# Side-chain swaps in a nanobody against the toxin RelE

The surface covered by this nanobody took in a strand near the N-terminus of the clostridial toxin RelE, the helices that followed it, and part of the C-terminal region. It mixed hydrophobic patches and exposed backbone with acidic and basic side chains. All structures and binding effects here were computed rather than measured, and may be mistaken.

Target sequence: MRWTVKWFPEAVDNLENLDKSERKKVLKAALKLETDPLRYGKPLGEKLGLDLVGLRKINIQRYRLIYLPKEETVFVAVVAVGKREGLRVYKTAAKRIAEYRELTNNELKKLAGLLK

Starting nanobody: QVQLVESGGGLVQAGGSLRLSCAASGLTDRDYMMAWFRRAPGKEREFVAAIGPKGRITYYADSVKGRFTISRDHAKNTVSLQMNSLRPEDTAVYYCAAARFFLGGGNLRDMEFDYWGQGTRVTVSA

Computed backbone of the complex, before any changes:
Amino acid sequence: MRWTVKWFPEAVDNLENLDKSERKKVLKAALKLETDPLRYGKPLGEKLGLDLVGLRKINIQRYRLIYLPKEETVFVAVVAVGKREGLRVYKTAAKRIAEYRELTNNELKKLAGLLK
Amino acid sequence: QVQLVESGGGLVQAGGSLRLSCAASGLTDRDYMMAWFRRAPGKEREFVAAIGPKGRITYYADSVKGRFTISRDHAKNTVSLQMNSLRPEDTAVYYCAAARFFLGGGNLRDMEFDYWGQGTRVTVSA
């Protein structure tokens, strides 16, 4: 079963700001989300008052890729890519998810609808 | 409204080069993944190359790696495909396509793209 993987625009910005070798490593890890996103990576729960339920992470050396799988629609949203520096990447992911669920923009609302 | 218009197709001998262009209008400047697909006579449309919103991430079908180069110019809102070392099997109608969100993975499927141009014909003679 192949999962459809779509990236938040802000996550693409994160990815494209990495140097070339780090981008390749992150993209290689993201390929695994197409085949086994519920087994590959680790689930996140509530952390430091953040609602991260449903989110998962992949460790790529010093980087974390934060994603949301939706089993009903066989869909993965990549929410954030960032260095492991305390809880910063997790706070970023929580904020992006919350903002997307409140958006009314047609293009972003289509993605946000898939996240519900 | 989004419009994609391809240009640069034509007739070329095997071993030659062509550069295709796709002019895009109605797009925001970095929201779209852009791609080239092609359809050979009697065959299904197949993926050729794709480029991410900032132009730093590129994908190529195995059949064109090393010969084709995709690039984009954000100021002109254009995407180009430089095709070198052309072969008769590269003969096809070439289509420009756009997807609203960046799509992960290797060879991309045409069903994943939201907007399409009308195509430009490329003929490579033996």
């Amino acid at each position: 079963m192949r999962w459809t993987v779509k990236w938040f625009p802000e996550a693409v910005d994160n990815l494209e700001n990495l140097d070339k070798s780090e981008r390749k490593k992150v993209l290689k890890a993201a390929l695994k989300l197409e085949t086994d996103p519920l087994r590959y990576g680790k689930p996140l729960g509530e952390k430091l008052g953040l609602d991260l339920v449903g989110l998962r992470k992949i460790n790529i050396q010093r980087y974390r890729l934060i994603y949301l799988p939706k089993e009903e629609t066989v869909f993965v949203a990549v929410v954030a890519v960032g260095k492991r520096e305390g809880l910063r990447v997790y706070k970023t992911a929580a904020k992006r998810i919350a903002e997307y669920r409140e958006l009314t923009n047609n293009e972003l609302k289509k993605l946000a609808g898939l996240l519900k | 409204q989004v419009q994609l218009v391809e240009s640069g197709g034509g007739l070329v001998q095997a071993g030659g080069s062509l550069r295709l262009s796709c002019a895009a209008s109605g797009l925001t400047d970095r929201d779209y993944m852009m791609a080239w697909f092609r359809r050979a006579p009697g065959k299904e449309r197949e993926f050729v190359a794709a480029i991410g919103p900032k132009g730093r991430i590129t994908y190529y079908a195995d059949s064109v790696k090393g010969r084709f180069t995709i690039s984009r110019d954000h100021a002109k809102n254009t995407v180009s495909l430089q095709m070198n070392s052309l072969r008769p099997e590269d003969t096809a109608v070439y289509y420009c396509a756009a997807a609203r969100f960046f799509l992960g993975g290797g060879n991309l499927r045409d069903m994943e793209f939201d907007y399409w141009g009308q195509g430009t014909r490329v003929t490579v003679s033996a």

Residues were numbered sequentially along each chain, not by an antibody scheme. In the starting model, the nanobody's CDR2 lay against the target helix bearing V12, D13 and E16. From CDR3, F101 rested against target K6, P9, L108 and L111, and F102 against target W7, V12 and L27. Each mutant was made from, and compared with, the best design so far, called the template.

## R109E

Against the template, the R109E mutant lost on predicted affinity. In CDR3, R109 had sat near the similarly charged target R2, so reversing its charge might have seemed helpful. The mutant could not be placed reliably on the target, however, and the contacts left the loss unexplained.

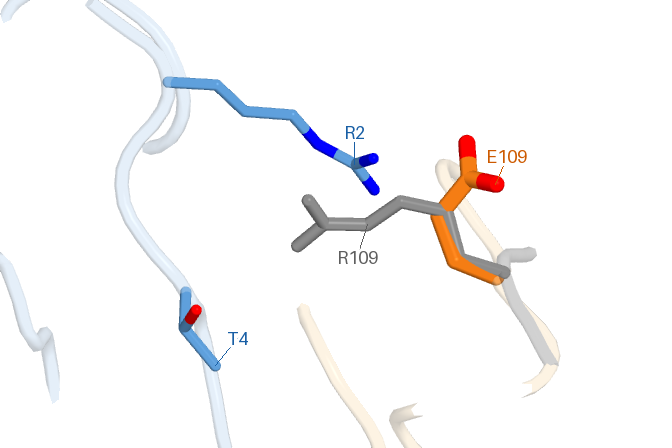
R109E is shown near target R2 and T4, with the mutant laid onto the template's pose, the old side chain gray, the new one orange and target residues blue. Each close-up shows one of several predicted models, with close polar atoms joined by dashes; only those that persist from model to model count as bonds in the text.

## G52P

G52P was a predicted loss for binding. G52 in CDR2 had made no stable contact with the target, and the mutant's binding position was uncertain. Proline restricts the backbone and removes its amide hydrogen, so it may have distorted the loop beside the nanobody's P53.

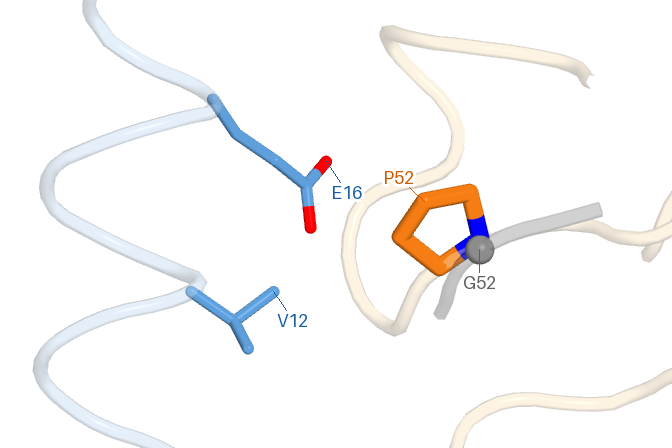
G52P is shown with target V12 and E16.

## K54Y

Introducing K54Y into CDR2 lowered the modelled affinity. The lysine had formed a salt bridge with target D13 and leaned against target E16. No dependable model of the new complex emerged, but a neutral ring probably suited this acidic patch less well than a positive charge.

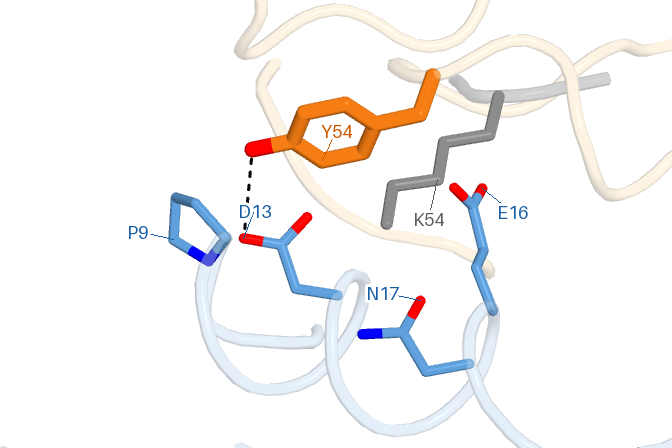
K54Y is shown with target P9, D13, E16 and N17.

## E112M

The E112M mutant trailed the template in computed affinity. E112 in CDR3 had no consistent partner on the target at this stage, and the mutant's placement was unclear, so the contacts offered no explanation.

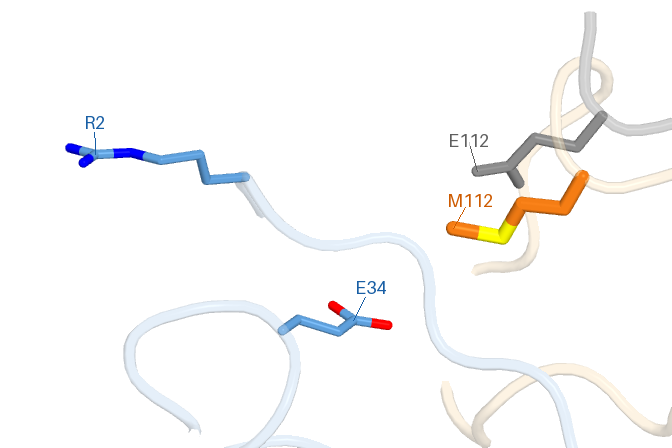
E112M is shown with target R2 and E34.

## F101L

F101L came out as a loss for predicted binding. The CDR3 phenylalanine had bridged target K6 and P9 to the C-terminal L108 and L111. Leucine is also hydrophobic, but smaller, and may have been unable to span that patch, although the mutant complex was too uncertain to show this.

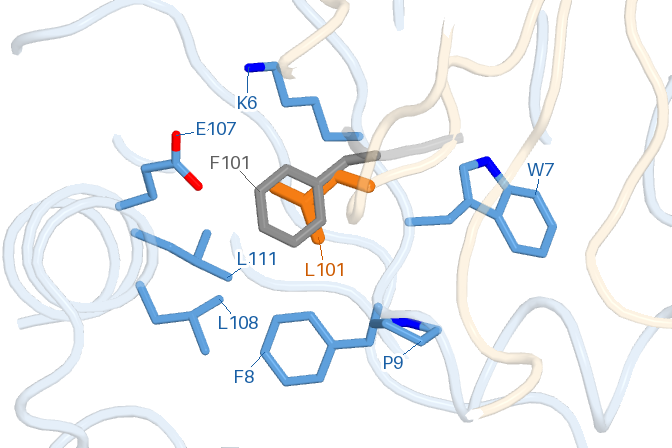
F101L is shown among target residues including K6, P9, L108 and L111.

## N107S

Introducing N107S into CDR3 raised the predicted affinity. The asparagine had only grazed target R2, whereas the serine hydrogen-bonded to target R2 and E34 and also reached E34 through its backbone. The shorter polar side chain seemed to fit better beside these charged residues. This mutant became the template.

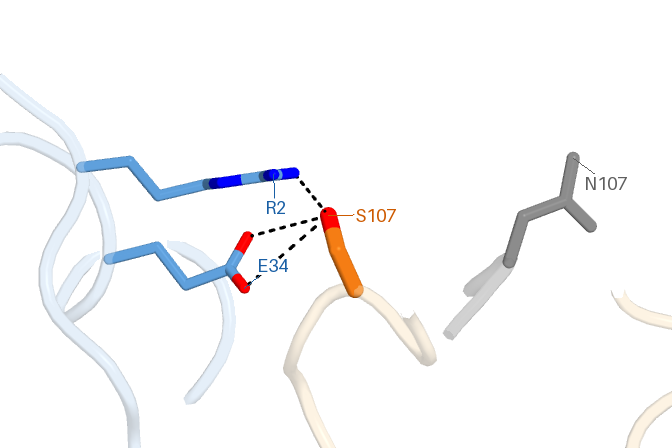
N107S is shown with target R2 and E34, with the old binder laid onto the new pose.

## F102W

Against the new template, the F102W mutant lost heavily on predicted affinity. F102 in CDR3 had paired its backbone with that of target W7, while its ring nestled among target W7, V12, L15 and L27. The mutant could not be positioned with confidence. A plausible reading was that this hydrophobic site fitted phenylalanine closely and accommodated the larger indole poorly.

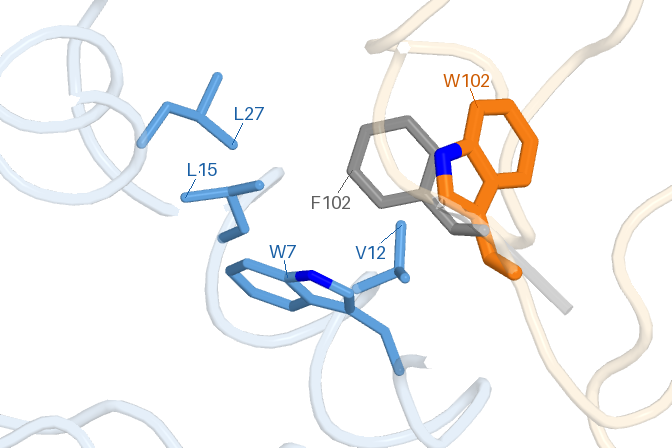
F102W is shown with target W7, V12, L15 and L27.

## G105R

G105R was a large gain for modelled binding. The CDR3 glycine had shared a backbone hydrogen bond with target L31. The arginine instead lay against L31, and its backbone bonded to target E34.

Elsewhere in the nanobody, G104 paired with the backbone of target V5, and the backbones of G106 and K54 gained bonds to target E34 and E16, respectively. R56 no longer sat close to the like charge of target R23. In exchange, F102 lost contact with target L15, and S107 lost its backbone bond to target E34.

The benefit probably came from a resettled loop as well as from arginine's long side chain, which can cover a leucine while keeping its charge in water. G105R joined N107S in the template.

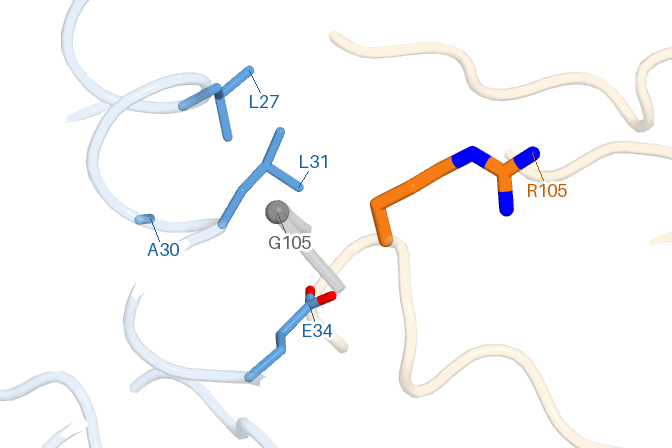
G105R is shown with target L27, A30, L31 and E34.

## L103Y

Putting L103Y into CDR3 sharply lowered the expected affinity. The leucine had rested on target K6, and the tyrosine touched both K6 and T4. However, the nanobody's Y32 lost a hydrogen bond to target E107, and R105 came away from target L31. The bulkier ring may have shifted the binder, at a cost that outweighed separating its R100 from the like-charged target K110.

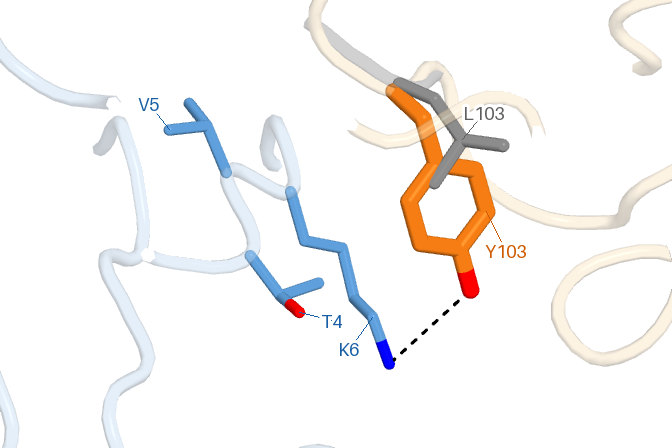
L103Y is shown with target T4, V5 and K6.

## G52S

The G52S mutant beat the template on predicted affinity. The CDR2 glycine had only brushed target E16, while the serine hydrogen-bonded to it. The backbones of the nanobody's G55 and R56 also gained bonds to E16, and R56 settled against target R23. Unlike proline, serine offered a small hydrogen-bond donor that apparently helped gather the loop around the carboxylate. The template now carried G52S/G105R/N107S.

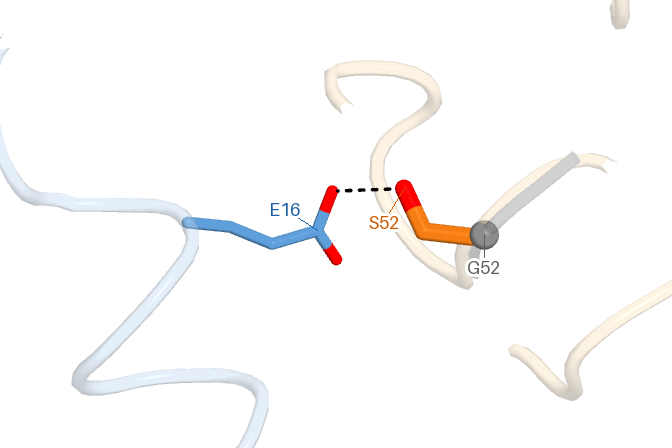
G52S is shown with target E16.

## G55Y

G55Y was a loss for computed binding. The backbone of G55 in CDR2 had bonded to target E16, but the tyrosine made only glancing contact with it. Glycine can adopt turn geometries that strain other residues, which may have been what aimed the backbone at the carboxylate.

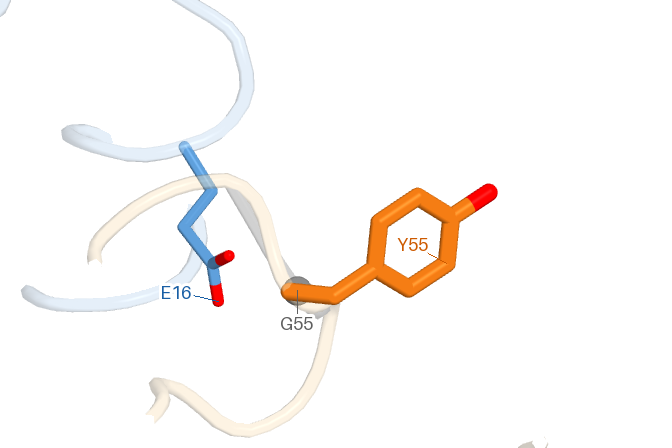
G55Y is shown with target E16.

## E112D

Introducing E112D into CDR3 reduced the predicted affinity. In this template, E112 formed a salt bridge with target K6. Aspartate kept the charge but lost the bridge and merely skimmed target T4, presumably because it was one methylene shorter. That could not by itself explain the earlier methionine result, obtained when no stable bridge was present.

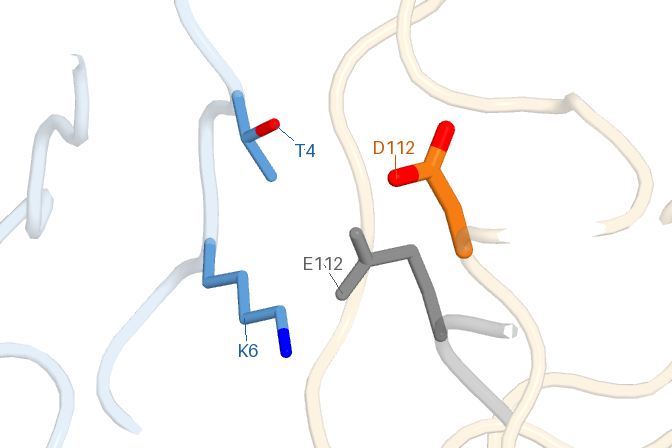
E112D is shown with target T4 and K6.

## F102L

The F102L mutant fell far behind the template in modelled affinity. The phenylalanine had contacted target W7 and V12 and bonded to the W7 backbone, whereas the leucine lay against target K6. Its CDR3 neighbors took over, with F101 pairing with the W7 backbone and L103 covering W7 and V12.

The loop thus appeared to have slipped along the target strand. Together with the tryptophan result, this suggested that the site favored phenylalanine's particular shape and that hydrophobicity alone was not enough.

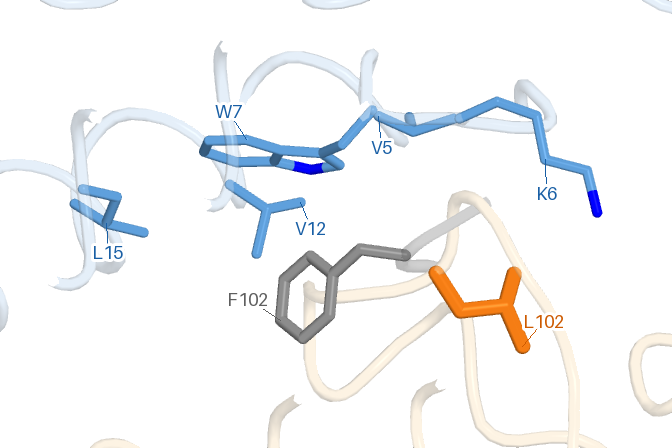
F102L is shown with target V5, K6, W7, V12 and L15.

## S52D

S52D was a large loss for predicted binding. The serine's hydrogen bond to target E16 gave way to a negative charge beside that glutamate. Among other changes, the nanobody's G55 lost its backbone bond to E16, and R30 lost contact with target P9. Repulsion between the carboxylates was the likely cause, in a part of CDR2 that had been supplying hydrogen-bond donors.

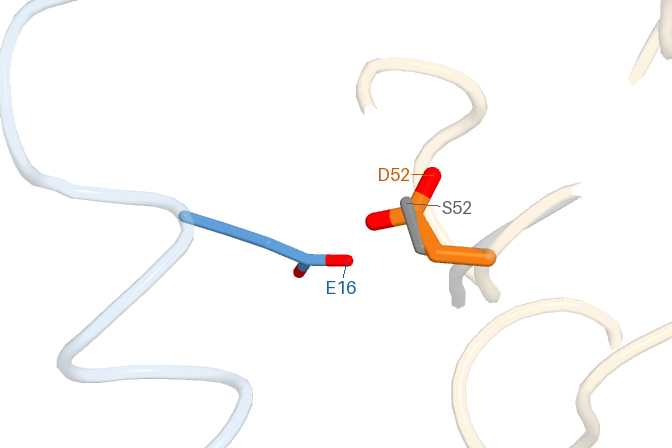
S52D is shown with target E16.

## G104P

Introducing G104P into CDR3 greatly lowered the computed affinity. The glycine had paired with the backbone of target V5, and the proline instead pressed against target W7. New packing appeared elsewhere, including nanobody F101 on target W7, while R30 and R56 left target P9 and R23, respectively. With its rigid ring and no amide hydrogen, proline probably could not maintain the strand pairing, and the added contacts did not compensate.

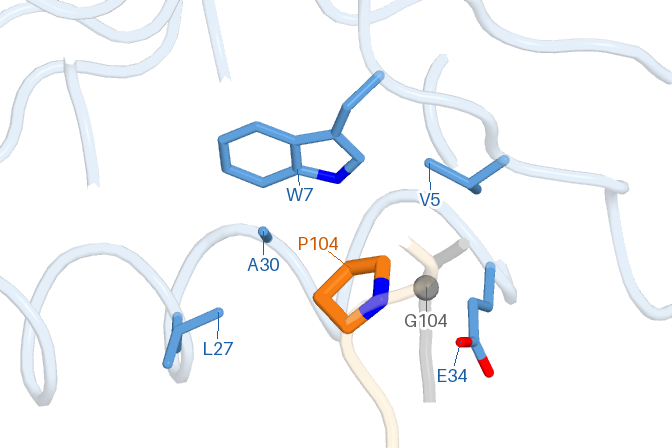
G104P is shown with target V5, W7, L27, A30 and E34.

## G52S/G105R/N107S

The best design of the series carried G52S/G105R/N107S. It was predicted to bind far better than the starting nanobody, and its interface was modelled with confidence.

Final nanobody: QVQLVESGGGLVQAGGSLRLSCAASGLTDRDYMMAWFRRAPGKEREFVAAISPKGRITYYADSVKGRFTISRDHAKNTVSLQMNSLRPEDTAVYYCAAARFFLGRGSLRDMEFDYWGQGTRVTVSA

Some contacts differed from those seen when each swap was introduced. S107 now lay against target T4 and bonded to the backbone of target V5. R105 kept its backbone bond to target E34, but its packing on target L31 was no longer evident, so explanations resting on any single contact remained tentative.

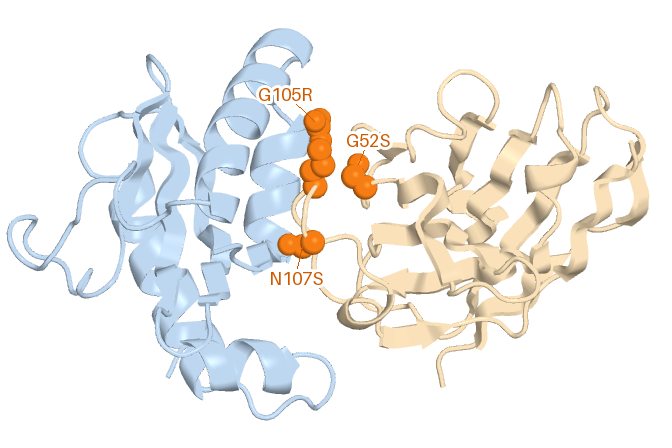
The whole final complex is shown with the target pale blue, the binder pale orange and the side chains that differ from the start as orange spheres.

## What the predictions favored against RelE

In CDR3, the predictions favored a closely fitted hydrophobic center: phenylalanine at 101 against target K6, P9, L108 and L111, phenylalanine at 102 against target W7 and V12, and leucine at 103 on target K6. Beyond it, they preferred glycine at 104 to pair with the target strand, arginine at 105 near target E34, a small polar serine at 107, and a glutamate at 112 long enough to reach target K6.

In CDR2, they favored groups that complemented the acidic target helix. Serine at 52 and the backbone of residues 54 to 56, with glycine at 55, surrounded target E16 with hydrogen bonds, while lysine at 54 paired with target D13.

The changes they disfavored were resizing the hydrophobic side chains at binder positions 101 to 103, proline at 52 or 104, tyrosine at 54 or 55, an acid beside target E16, and methionine or aspartate at 112. They also preferred arginine to glutamate at 109 despite the nearby target R2, so a pair of like charges was not, on its own, a sufficient reason for a swap.